User: What is the target?

Advisor: It is a metal-dependent hydrolase of the endonuclease/exonuclease/phosphatase family, from Sphingobacteriaceae. The sequence in question may be just one domain of it.

User: And the site? I am starting from an 86-residue minibinder.

Target sequence: MKKHFFSYLTCFLFCCFSSTVSAQRIKILSYNIHHANPPSEKGHVINLDTIAAIIKKTNADLVGLQEIDVNLGRSKNVDQAKKLAELTGMHYFFSKGINLDKGEYGTVILSKYPIIRSERFELPSPVKSELRSLAVIEVKIKGKTIKFANTHLDLNEENRLEQCAFILDKFKNDKGLVVFVGDLNAEPEEAPIKNLTQVFTKSQIPNGLTIPEVNPKKEIDFIMVNKPRQYKFEHHQVLKETYASDHRPVYVEIVGK

Starting binder sequence: GIEEIFDELDKDSQKFVILMNKLADELQTALDNVEIDKLIPLLEELEKEYKPHNAAGKVDQIVMDYFFDIVEKKKKEVYEKIFENL

Advisor: The site is made almost entirely of loops, with a mix of charged, polar and nonpolar residues. All the structures and binding changes here come from a computational model of the interface, not from measurement.

User: After P52->K, how well is this binder predicted to bind?

Advisor: Probably less well than before. Position 52 lies in the binder's helix 3. Neither the proline nor the lysine version settles into a reliable pose, so contacts cannot explain the drop. The starting sequence remains the working design.

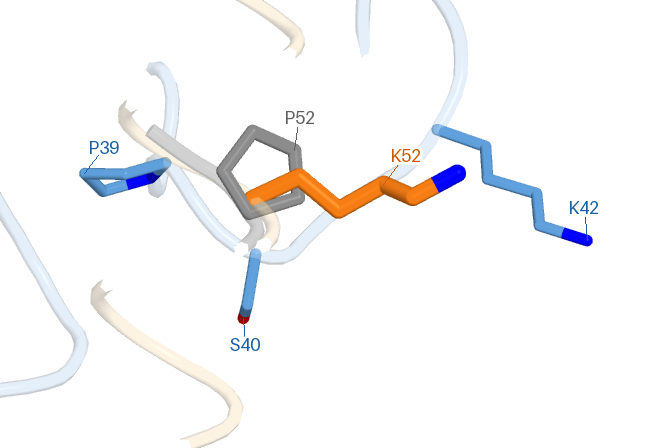
P52->K near target P39, S40 and K42, with the old side chain in gray, the new one in orange and target residues in blue. Throughout, dashed lines are the polar contacts of just the one model drawn; the description keeps to bonds found in a majority of the models.

User: Is the N54->L variant predicted to bind the target more strongly?

Advisor: No, it is predicted to bind more weakly. The mutation trades a polar amide in helix 3 for a hydrophobic side chain of similar size. Placement on the target is uncertain both before and after, so the cause is unclear. N54 stays.

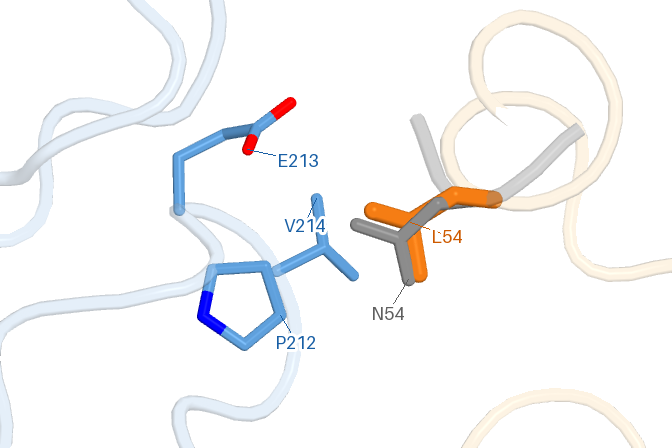
N54->L beside target P212, E213 and V214.

User: Say we put K51->R into the binder. Gain, loss, or no real change in binding?

Advisor: A predicted gain, and the binder now has a credible pose. From helix 3, the arginine lies against target P39 and forms a salt bridge with target E213. Lysine is also positive, so the benefit may come from arginine's broad, flat guanidinium group, which can both cover a surface and donate hydrogen bonds. This becomes the working design.

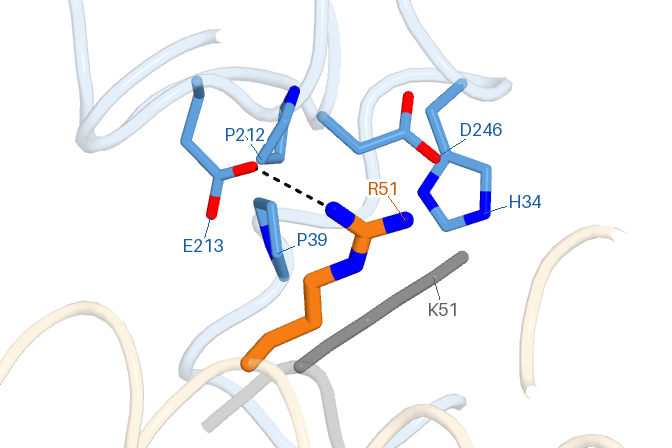
K51->R among target H34, P39, P212, E213 and D246.

User: With Y79->N added, how well is it expected to bind?

Advisor: Probably better than before. The tyrosine, in helix 4, rests against target L155. Asparagine keeps that contact and adds a hydrogen bond to target E130. A compact amide seems to suit this spot, where a nonpolar residue and a polar partner lie close together. The mutation is kept.

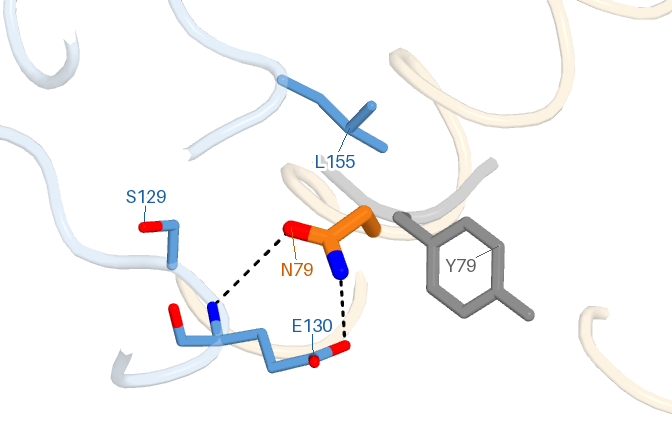
Y79->N with target S129, E130 and L155.

User: Is the K48->Y variant predicted to be a stronger binder?

Advisor: Yes, it is expected to bind more strongly. The lysine in helix 3 only grazes target E41, K42 and G43. Tyrosine settles against G43 and H44 and hydrogen-bonds to H44. Glycine leaves the loop's backbone exposed, which plausibly gives a flat ring somewhere to lie. Although binder L86 loses its backbone hydrogen bond to target K128, Y48 joins the working design.

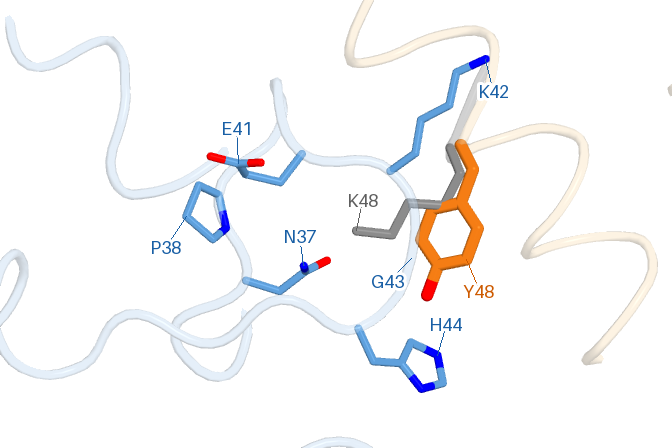
K48->Y next to target N37, P38, E41, K42, G43 and H44.

User: Suppose we return to position 51 with R51->Y. Gain, loss, or no real change?

Advisor: A large predicted gain. In the working design, the arginine by now touches target H34 and P39, hydrogen-bonds to H34 and forms a salt bridge with target D246. Tyrosine gives up those polar bonds and sits against P39 and D246. Aromatic rings often pair well with proline, which may be part of the benefit.

Other contacts change too. Binder K75 takes over the salt bridge to D246, binder N54 hydrogen-bonds to the backbone of target V214, and binder Y48 reaches target K42, while binder A55 eases away from target S40. The gain may therefore reflect a better fit across the interface. Y51 is carried forward.

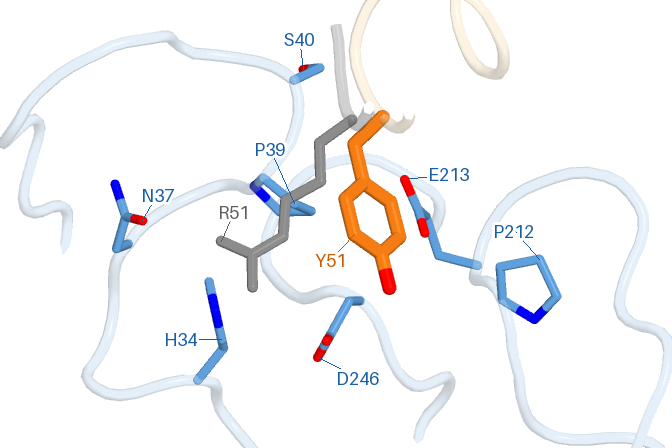
R51->Y amid target H34, N37, P39, S40, P212, E213 and D246.

User: After D65->Y, how well is the binder predicted to bind?

Advisor: Probably far less well. The aspartate in helix 4 lies against target K217, with a backbone hydrogen bond between them. With tyrosine, the binder has no dependable pose. A bulky ring may not fit there, and it also removes a negative charge beside a lysine. D65 stays.

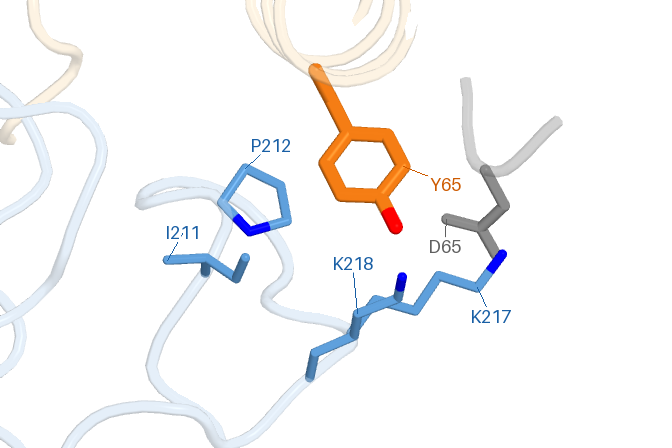
D65->Y laid onto the earlier design's pose, with target I211, P212, K217 and K218.

User: Is E84->Y predicted to strengthen binding?

Advisor: No, the predicted binding is much weaker. The glutamate, near the end of helix 4, just brushes target K128, yet the tyrosine variant cannot be placed with confidence. So light a contact does not explain the loss, though the ring's bulk may be to blame. The working design is unchanged.

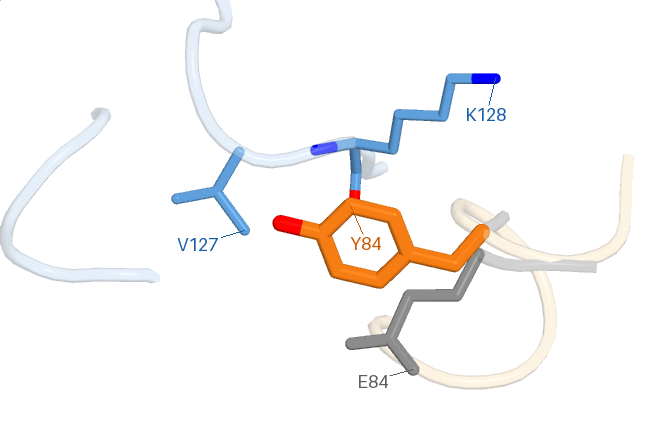
E84->Y laid onto the earlier design's pose, near target V127 and K128.

User: Say we make A55->T. Gain, loss, or no real change?

Advisor: A large predicted loss. The alanine in helix 3 lightly touches target S40 and V214, and threonine adds only a faint contact with target E213. Farther off, binder N79 trades its hydrogen bond to the backbone of target E130 for one to S129. These small changes hardly account for the drop, but a larger side chain may disturb how the helix sits between the loops. A55 stays.

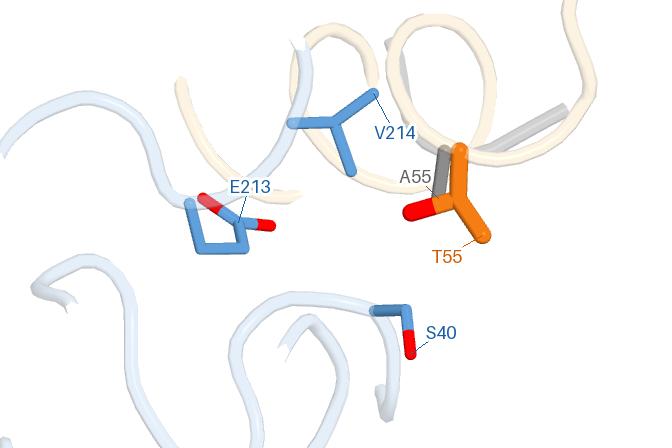
A55->T with target S40, E213 and V214.

User: How well is it expected to bind after D69->W?

Advisor: Probably much less well than before. The aspartate in helix 4 forms a salt bridge with target K217, whereas tryptophan leans on target K218. Binder D65 picks up a salt bridge to K217 but loses its backbone hydrogen bond there. The extra surface apparently cannot replace the original charge pairing, so the mutation is dropped.

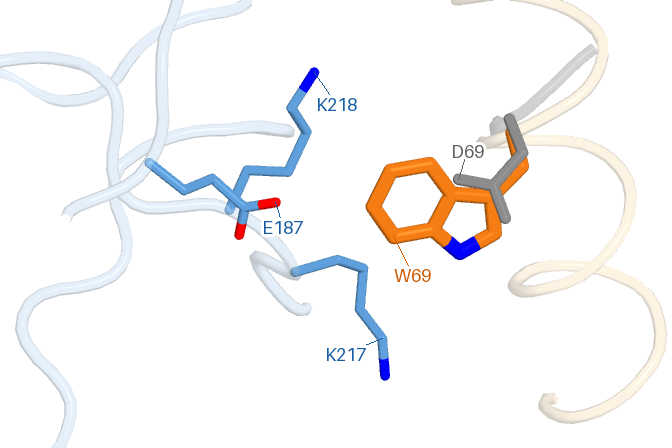
D69->W near target E187, K217 and K218.

User: Is the E80->D variant expected to bind more strongly?

Advisor: No, its computed binding is comparable. The glutamate in helix 4 hydrogen-bonds to target N156, while the shorter aspartate makes no lasting contact. Binder N79 also loses its bond to the backbone of target E130, and binder L86 regains its backbone bond to target K128. Either these changes offset each other or the N156 bond matters little. The working design keeps E80.

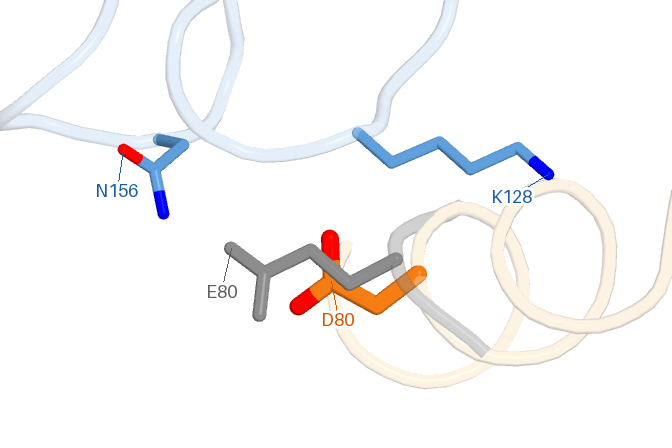
E80->D with target K128 and N156.

User: What about D69->P: gain, loss, or no real change?

Advisor: A large loss is predicted. Proline gives up the salt bridge to target K217 and makes no stable contact of its own. Binder D65 again swaps its backbone hydrogen bond to K217 for a salt bridge, and binder N79 switches from the backbone of target E130 to S129. Proline may also strain helix 4, but it shares the missing negative charge with tryptophan, which suggests that the charge matters. D69 stays.

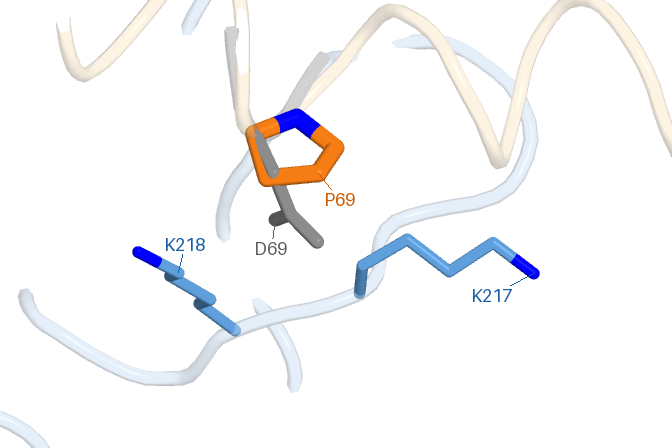
D69->P beside target K217 and K218.

User: After A55->Q, how well is the binder predicted to bind?

Advisor: Probably far less well. Alanine's light contacts with target S40 and V214 vanish, glutamine finds no consistent partner, and the binder moves on the target. Binder Q61 loses its contact with target N215, and binder D65 loses its hold on target K217. Together with the threonine result, this suggests little room at position 55. Alanine is retained.

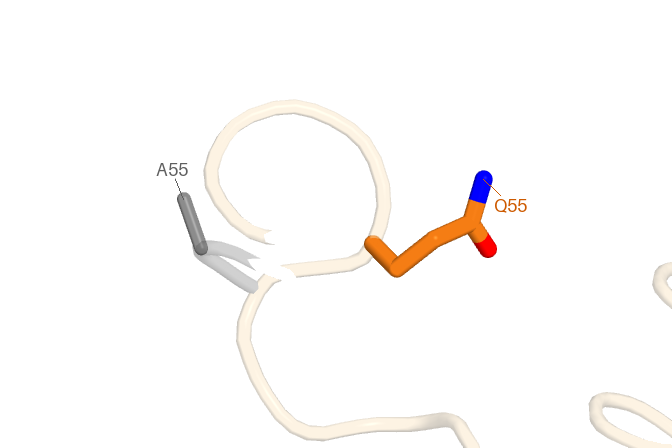
A55->Q, with the old binder laid onto the new pose and no target residue close enough to be drawn.

User: Is the E84->G variant predicted to bind more strongly?

Advisor: No, its modelled binding is about the same. Glycine skims target K128 much as glutamate does. The acidic side chain thus seems dispensable, so the trouble with tyrosine probably comes from what it adds. The working design keeps E84.

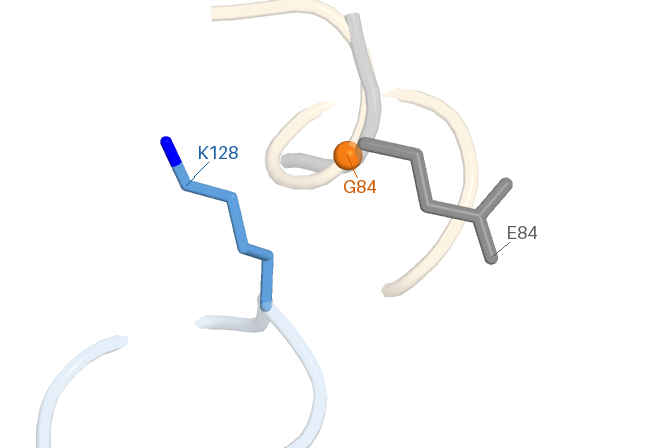
E84->G next to target K128.

User: Which design is best overall, and what does this target want from a binder?

Advisor: The best is K48->Y+K51->Y+Y79->N relative to the start. It is predicted to bind far better, with a confidently modelled interface.

Final binder sequence: GIEEIFDELDKDSQKFVILMNKLADELQTALDNVEIDKLIPLLEELEYEYYPHNAAGKVDQIVMDYFFDIVEKKKKEVNEKIFENL

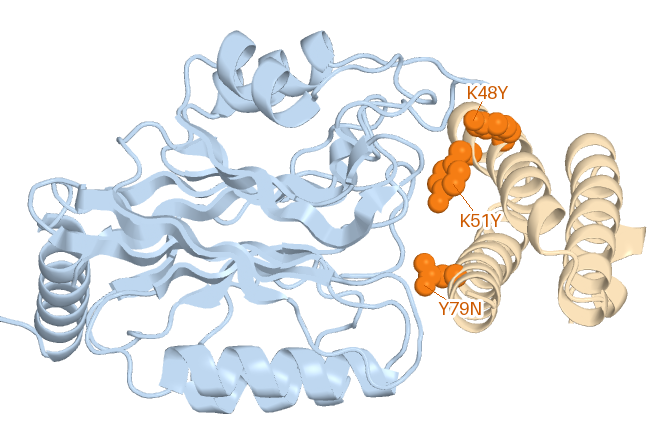
The whole final complex, with the target in pale blue, the binder in pale orange and side chains that differ from the start as orange spheres.

On binder helix 3, the predictions favor tyrosines at 48 and 51. Y48 covers target K42 and G43 and now hydrogen-bonds to the G43 backbone, while Y51 meets target P39 and D246. Around them, binder E49 pairs with target K42, P52 rests on target S40, and N54 bonds to the backbone of target V214. Position 55 does best as a small alanine.

On helix 4, they favor aspartates at 65 and 69 facing target K217, and a compact amide at 79 for target E130 and L155. Binder Q61, F68, K75, K76 and F83 also contribute contacts, respectively to target N215, the I211 to K218 loop, D246, L155 and the patch of I98, S129 and E130, though no variant tests them.

Aspartate at 80 and glycine at 84 appear tolerated. The predictions argue against larger side chains at 55, tyrosine at 65 or 84, and losing the acid at 69. Lysine at 52 and leucine at 54 also look unfavorable, though only in the starting design, whose pose is uncertain.